User: The target is a UspA domain-containing protein from a Chloroflexota bacterium.

Target sequence: MWVALVDGTINDSLIIKTAQGFIKNKEPLRLLYVIEVSRKFPVDKEIPELTQIAEKYLDRLEEDGKFHVNADIVQSRSVKSALIALSKEDDVEGIILGENALSDAYPQEFSQIIKNVQCNIIFCNTYANNQKENK

Starting nanobody: QVQLQESGGGLVQPGGSLRLSCAASGSISSNNVMGWYRQTPGNQRELVATIKSDGTTKYADSLKGRFTISRENAENTVYLQMNSLKPEDTAIYYCKYDQRRGPIYLRRYWGQGTQVTVSS

Co-folded model of the target and the binder:
């Protein structure tokens, strides 16, 4: 199955639309929502404000889109670490994300992703979409 | 990682009964909540009933007495017994699976739905 990495921003619409093109046989859309935790705090620090934002976003997405989503909301040190962990799950064929999900990514970060990810990766070009939205 | 398979929907006459089943497989936690929701075209999904791993149930107020949720923990299967069915019970019925493991992992999964049609 294919998984869309979302962050609750306007970029999600392109990512979700792309992921819907990979859904087989009316399967639910699968999402991953990552809450990044600063290294100044334990990774399991309770952050109810951010968790609530993620849950409300997913509820609204289902209501507005009139489709089903299966979702994991996870806390992690980085999006990269969460991607790698997800890619190791059985039945994950690929992960779809915007390039903005790795906003500080540079050759070393992409190299680590390629070396450690165990599924397909599709990057959506969210930069072009953001240019259209900035007027 | 969690798969839900619903069954037991179909066409039934008013006053009839149906029993829906939802089997959960994959990485199932021992502490979960399963339940049933229903949706008609153009409307939001509404709660029907939920049941926790410990057997604790919750029902939508309007459906008390007609619908009964139960579960078999050994098989990770929940059932919805629907009695005295009315045309307004016509909907797609969805199974939902929720588990929480502190603030790190929150999981929510839906089944594909099973159609229930109540008509003459």
């Amino acid at each position: 199955m294919w998984v869309a990495l979302v962050d609750g921003t306007i970029n999600d619409s392109l990512i979700i639309k792309t992921a819907q093109g990979f859904i087989k046989n009316k399967e639910p859309l699968r999402l991953l929502y990552v809450i990044e935790v600063s290294r100044k705090f334990p990774v399991d620090k309770e952050i109810p404000e951010l968790t609530q934002i993620a849950e409300k976003y997913l509820d609204r997405l289902e209501e507005d889109g009139k489709f089903h989503v299966n979702a994991d909301i996870v806390q992690s040190r980085s999006v990269k670490s969460a991607l790698i962990a997800l890619s190791k799950e059985d039945d994950v064929e690929g992960i779809i994300l915007g390039e903005n999900a790795l906003s500080d990514a540079y050759p070393q970060e992409f190299s680590q992703i390629i070396k450690n990810v165990q599924c397909n990766i599709i990057f959506c070009n969210t930069y072009a979409n953001n240019q259209k939205e900035n007027k | 990682q969690v798969q839900l398979q619903e069954s037991g929907g179909g066409l039934v006459q008013p006053g009839g009964s149906l029993r829906l089943s939802c089997a959960a497989s994959g990485s199932i936690s021992s502490n979960n909540v399963m339940g049933w929701y229903r949706q008609t075209p153009g409307n939001q999904r509404e709660l029907v009933a939920t049941i926790k791993s410990d057997g604790t149930t919750k029902y939508a107020d309007s459906l008390k007495g007609r619908f009964t949720i139960s579960r078999e923990n050994a098989e990770n299967t929940v059932y919805l017994q629907m009695n005295s069915l009315k045309p307004e019970d016509t909907a797609i019925y969805y199974c939902k699976y929720d588990q929480r493991r502190g603030p790190i992992y929150l999981r929510r999964y839906w089944g594909q739905g099973t159609q229930v049609t109540v008509s003459s």

Expert: Every structure and outcome here is a computed prediction, with no binding measurements behind it.

User: The first trial puts serine in place of the binder's Pro103 (numbered sequentially), a CDR3 residue that only grazes the target's Asp44. Would this variant be a stronger or a weaker candidate for binding?

Expert: Much weaker, the prediction suggests, with no reliable pose. So light a contact hardly explains that; proline's rigid ring may instead hold the loop in shape.

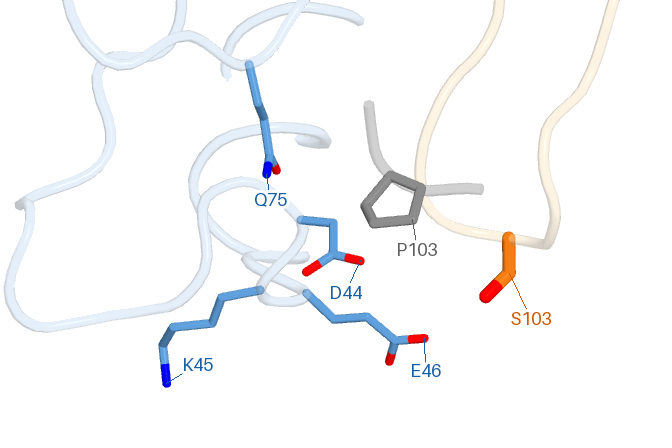
Serine (orange) in place of Pro103 (gray), overlaid on the earlier pose near target Asp44 and Gln75 (blue). The close-ups each come from a single predicted structure, whose polar contacts are dashed; the text goes by what most predictions agree on, which may be fewer bonds.

User: Arg107 in CDR3 forms a salt bridge with the target's Asp72. Would you expect tyrosine there to help engagement?

Expert: No, it should hinder it, and the model cannot place the binder confidently. A stiff aromatic ring may be a poor partner for this acidic spot.

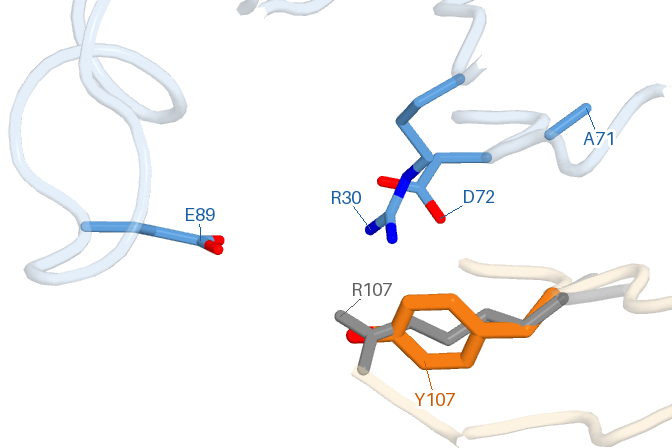
Tyrosine in place of Arg107, near target Asp72 and Glu89.

User: Arg108, also in CDR3, forms salt bridges with target Asp59 and Glu62, rests against Leu58 and Ala71, and makes a backbone hydrogen bond with Ala71. How would valine change the interaction?

Expert: It is predicted to weaken it, leaving the pose uncertain. Short, uncharged valine presumably can neither reach nor pair with those acids.

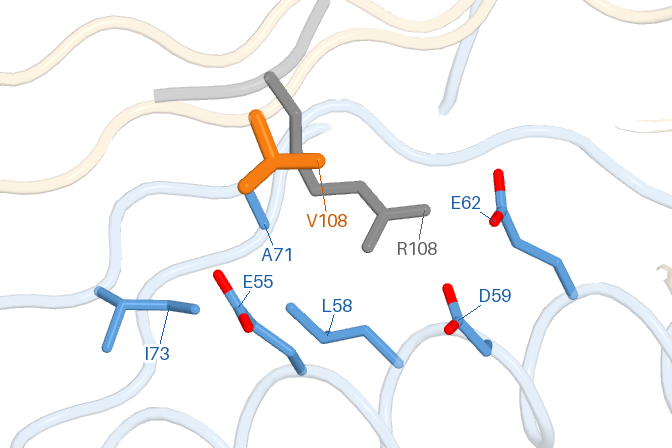
Valine in place of Arg108, near target Leu58, Asp59 and Glu62.

User: CDR3's Tyr109 lies against the target's Asn70. With lysine there, does the variant bind less well than the parent sequence?

Expert: Yes, less well in the model, and no dependable pose emerges. Lysine may lack the flat surface that tyrosine offers Asn70.

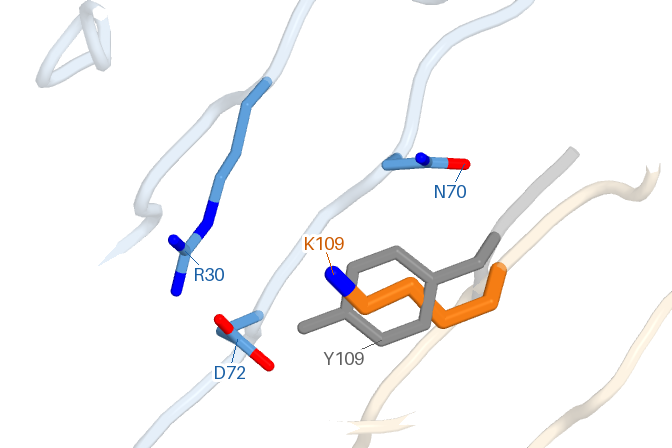
Lysine in place of Tyr109, near target Arg30 and Asn70.

User: Would proline in place of Arg108, with its salt bridges and backbone bond to target Ala71, make a stronger or a weaker candidate?

Expert: A far weaker one, it seems, with no trustworthy predicted pose. Proline lacks both the charge and a backbone NH, so it probably disrupts both kinds of contact.

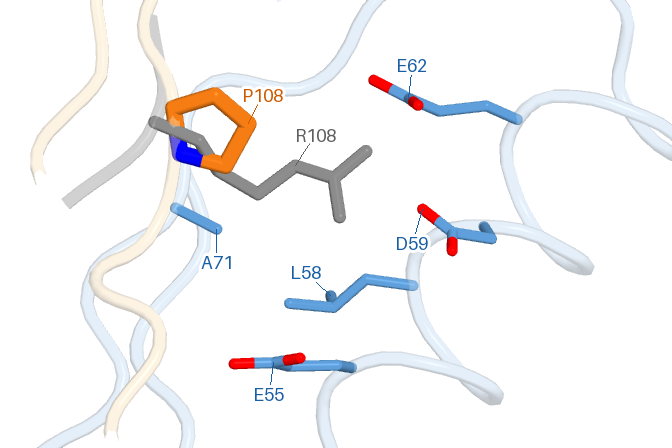
Proline in place of Arg108, overlaid on the parent's pose near target Asp59, Glu62 and Ala71.

User: Tyr105 in CDR3 leans on the target's Val74. Would you expect proline there to help?

Expert: No, it should hinder engagement severely, and the modelled placement becomes unreliable. Proline removes the aromatic ring and may distort a stretch whose neighbors, 104 and 106, bond to the target's backbone.

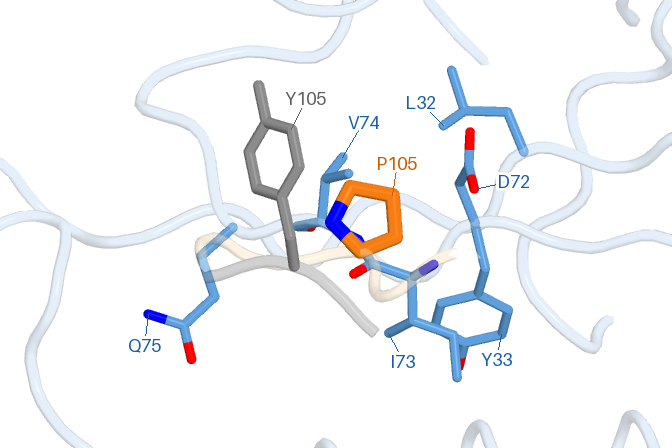
Proline in place of Tyr105, overlaid on the parent's pose near target Asp72 and Val74.

User: How would glutamine in place of Arg107, the salt-bridge partner of target Asp72, change the interaction?

Expert: It is predicted to strengthen it, so this variant becomes the parent sequence. Gln107 hydrogen-bonds to Asp72. Given the tyrosine result, the site seems to suit a flexible polar side chain without requiring charge, though the contacts don't explain why glutamine beats arginine.

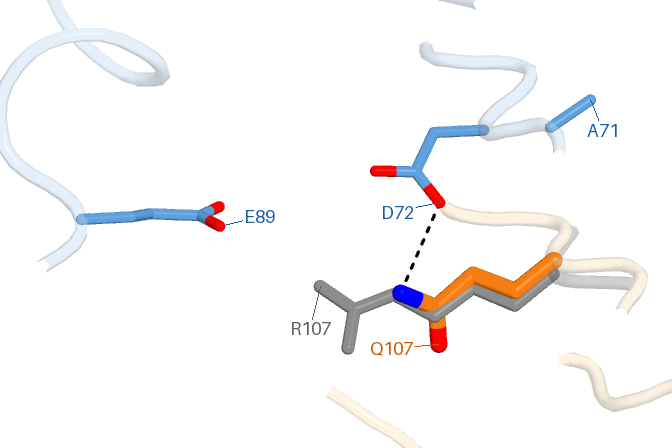
Glutamine in place of Arg107, near target Asp72 and Glu89.

User: With threonine in place of Arg108, which pairs with target Asp59 and Glu62, does the variant bind less well than the new parent sequence?

Expert: Yes, predicted binding is much poorer, with no convincing pose. Threonine is polar, but likely too short to serve an acidic patch that also favors positive charge.

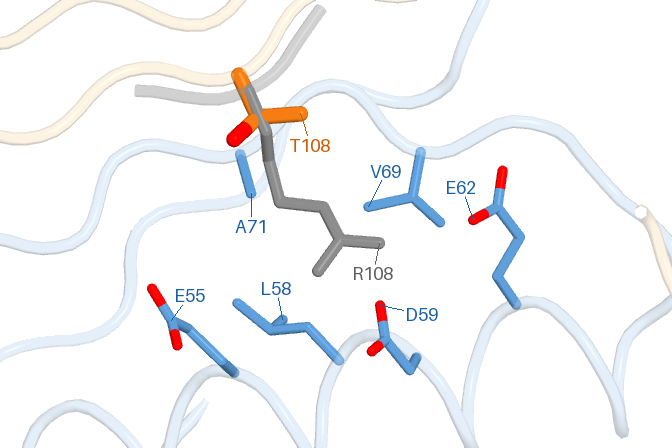
Threonine in place of Arg108, near target Asp59 and Glu62.

User: Arg108 also lies against target Leu58 and Ala71. Would tyrosine there make a stronger or a weaker candidate?

Expert: Far weaker, it seems; the model settles on no clear pose. Bulk and a hydroxyl apparently cannot substitute for arginine's long, positively charged side chain.

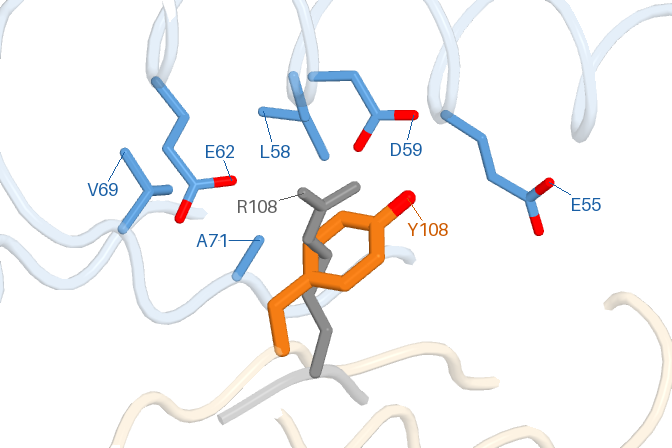
Tyrosine in place of Arg108, near target Leu58, Glu62 and Ala71.

User: Ile104 in CDR3 touches target Asp44 and Gln75 and shares a backbone hydrogen bond with Gln75. Would you expect asparagine there to help?

Expert: Yes, it should help, and the replacement joins the parent sequence. Asn104 keeps the same modelled contacts, while the binder's Tyr109 gains packing and a hydrogen bond with target Arg30. A small amide may suit these polar neighbors better than a hydrophobic group.

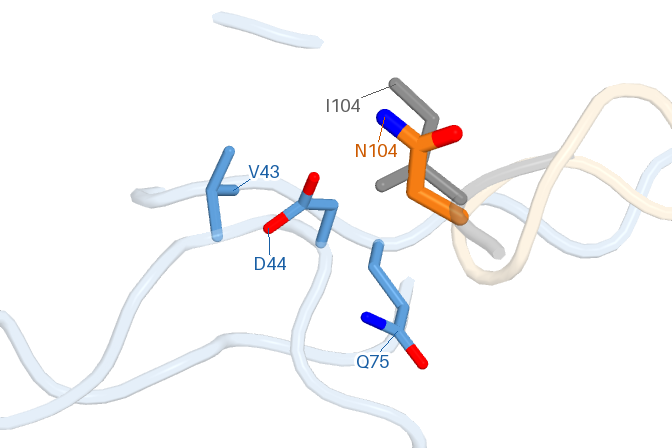
Asparagine in place of Ile104, near target Asp44 and Gln75.

User: CDR3's Leu106 makes a backbone hydrogen bond with the target's Ile73. How would phenylalanine change the interaction?

Expert: It would strengthen it, by the prediction, and is carried forward. Phe106 keeps that bond and reaches target Thr51. Elsewhere, binder Arg100 gains a salt bridge with Glu46, Arg108 a hydrogen bond to the Glu55 backbone, and Trp110 contact with Val69. The larger ring may seat the loop more snugly.

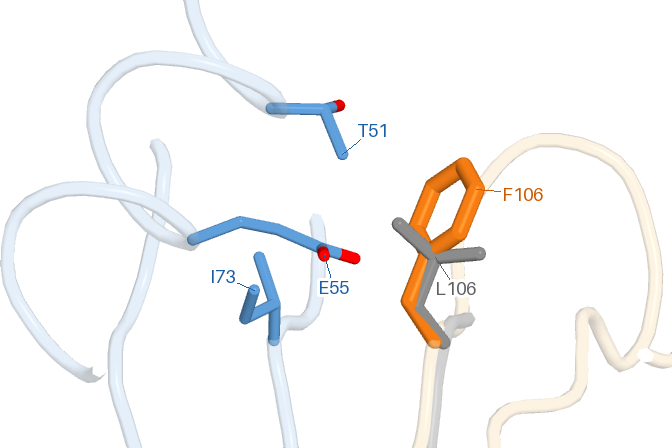
Phenylalanine in place of Leu106, near target Thr51, Glu55 and Ile73.

User: Pro103 now rests against target Asp44. With asparagine there, does the variant bind less well than the parent sequence?

Expert: Yes, less well in the prediction. Asn103 touches Asp44 and Glu46 and hydrogen-bonds to the Asp44 backbone. However, binder Arg45 loses its salt bridge with Asp59, and Gln1 and Trp110 lose contact with target Met1 and Val69. As with serine, the loop may miss proline's stiffness.

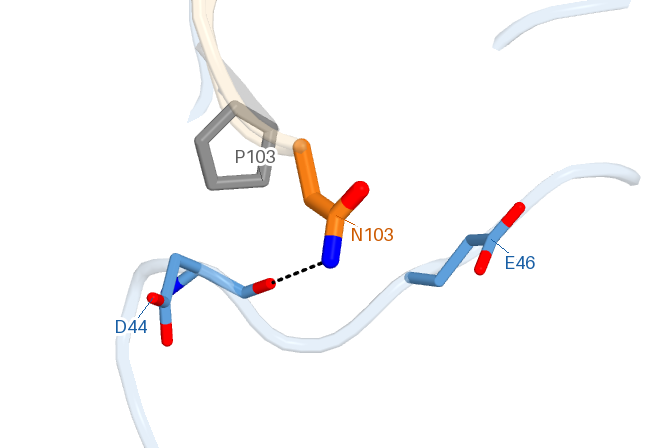
Asparagine in place of Pro103, near target Asp44 and Glu46.

User: Tyr105 now lies against target Asp72 and Val74 and hydrogen-bonds to Asp72. Would asparagine there make a stronger or a weaker candidate?

Expert: Much weaker, the model suggests. Asn105 retains only Val74. Binder Gln107 gains packing against Asp72, but Arg108 loses its bond to the Glu55 backbone and Trp110 its contact with Val69. Tyrosine's size probably lets it span both target residues, as neither asparagine nor proline can.

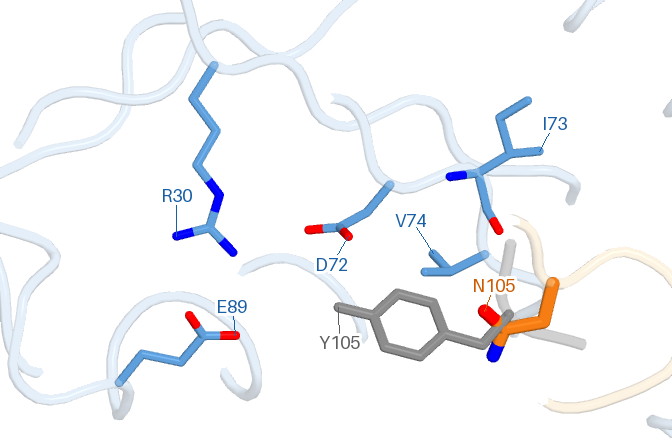
Asparagine in place of Tyr105, near target Asp72 and Val74.

User: Phe106 touches target Thr51 and bonds to the Ile73 backbone. Would you expect lysine there to help?

Expert: No, it should hinder engagement. In the model, Lys106 keeps both contacts and adds a salt bridge with target Glu55, yet the Arg108 bond to Glu55's backbone and the Trp110 contact with Val69 disappear. Aromatic bulk seems more useful here than charge.

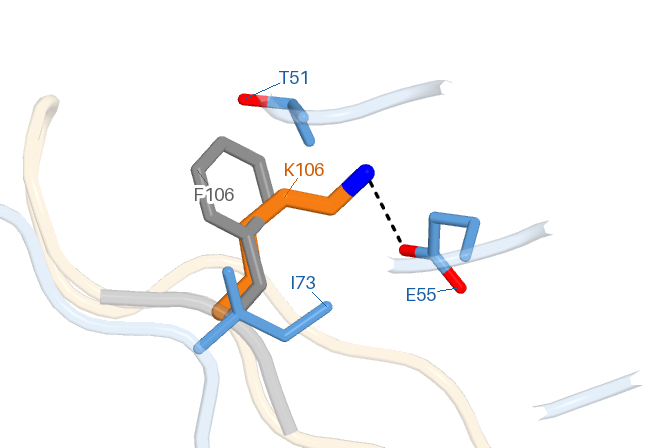
Lysine in place of Phe106, near target Thr51, Glu55 and Ile73.

User: Asn104 sits against target Asp44 and Gln75, bonding to the latter's backbone. How would arginine change the interaction?

Expert: It is predicted to weaken it greatly, and the pose is no longer dependable. Despite the nearby acid, arginine may simply be too long for this site.

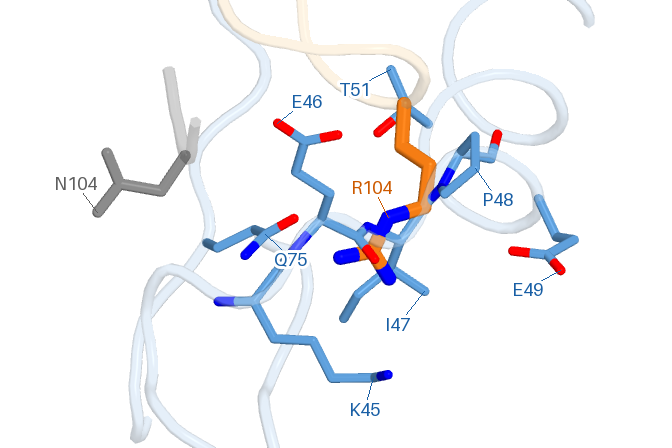
Arginine in place of Asn104, overlaid on the parent's pose near target Lys45, Glu46 and Gln75.

User: With aspartate in place of Asn104, beside the same Asp44 and Gln75, does the variant bind less well than the parent sequence?

Expert: Yes, predicted binding is poorer, and the binder adopts a different pose. There Asp104 forms a salt bridge with target Arg39, touches Arg77, and makes backbone hydrogen bonds with Ser76 and Arg77. Repulsion from Asp44 may disfavor the original placement.

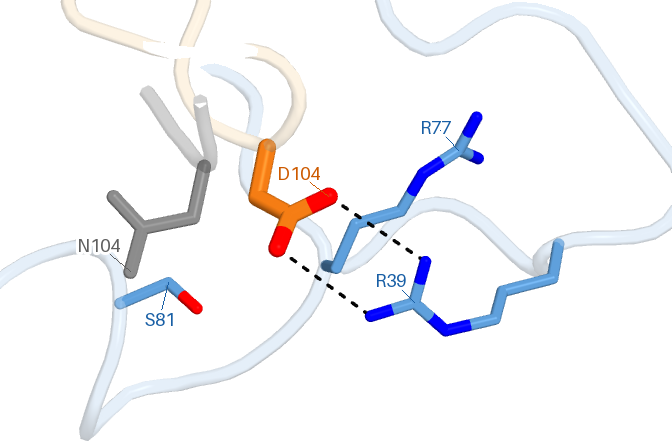
Aspartate in place of Asn104, with the old binder overlaid on the new pose near target Arg39 and Arg77.

User: Which design is best overall?

Expert: The one with asparagine in place of Ile104, phenylalanine in place of Leu106 and glutamine in place of Arg107. It is predicted to bind far better than the start, with a confidently modelled interface.

Final sequence: QVQLQESGGGLVQPGGSLRLSCAASGSISSNNVMGWYRQTPGNQRELVATIKSDGTTKYADSLKGRFTISRENAENTVYLQMNSLKPEDTAIYYCKYDQRRGPNYFQRYWGQGTQVTVSS

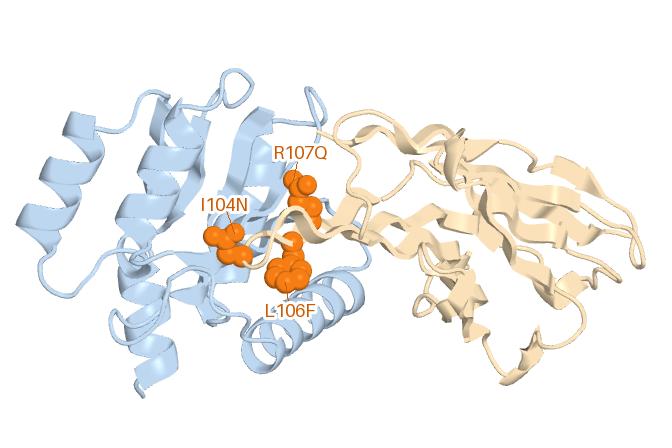
The final complex, with the target pale blue, the binder pale orange and the changed side chains as orange spheres.

User: What does this target want from a binder?

Expert: The predictions favor a CDR3 running along the target's strand, with binder positions 104, 106 and 108 making backbone bonds to Gln75, Ile73 and Ala71. Arginine at 108 suits the acidic helix face of Glu55, Asp59 and Glu62. The other preferences are rigid proline at 103, a small neutral amide at 104, aromatic rings at 105, 106 and 109, and glutamine at 107 facing Asp72. The binder's framework adds Arg45 against Asp59 and Glu62, and Tyr94 and Trp110 against His68, though no trial varies these.

The predictions argue against replacing Arg108 or Pro103, shrinking Tyr105, and putting charge at 104, tyrosine at 107, or lysine at 106 or 109. A new salt bridge or hydrogen bond is not favored when it costs contacts elsewhere.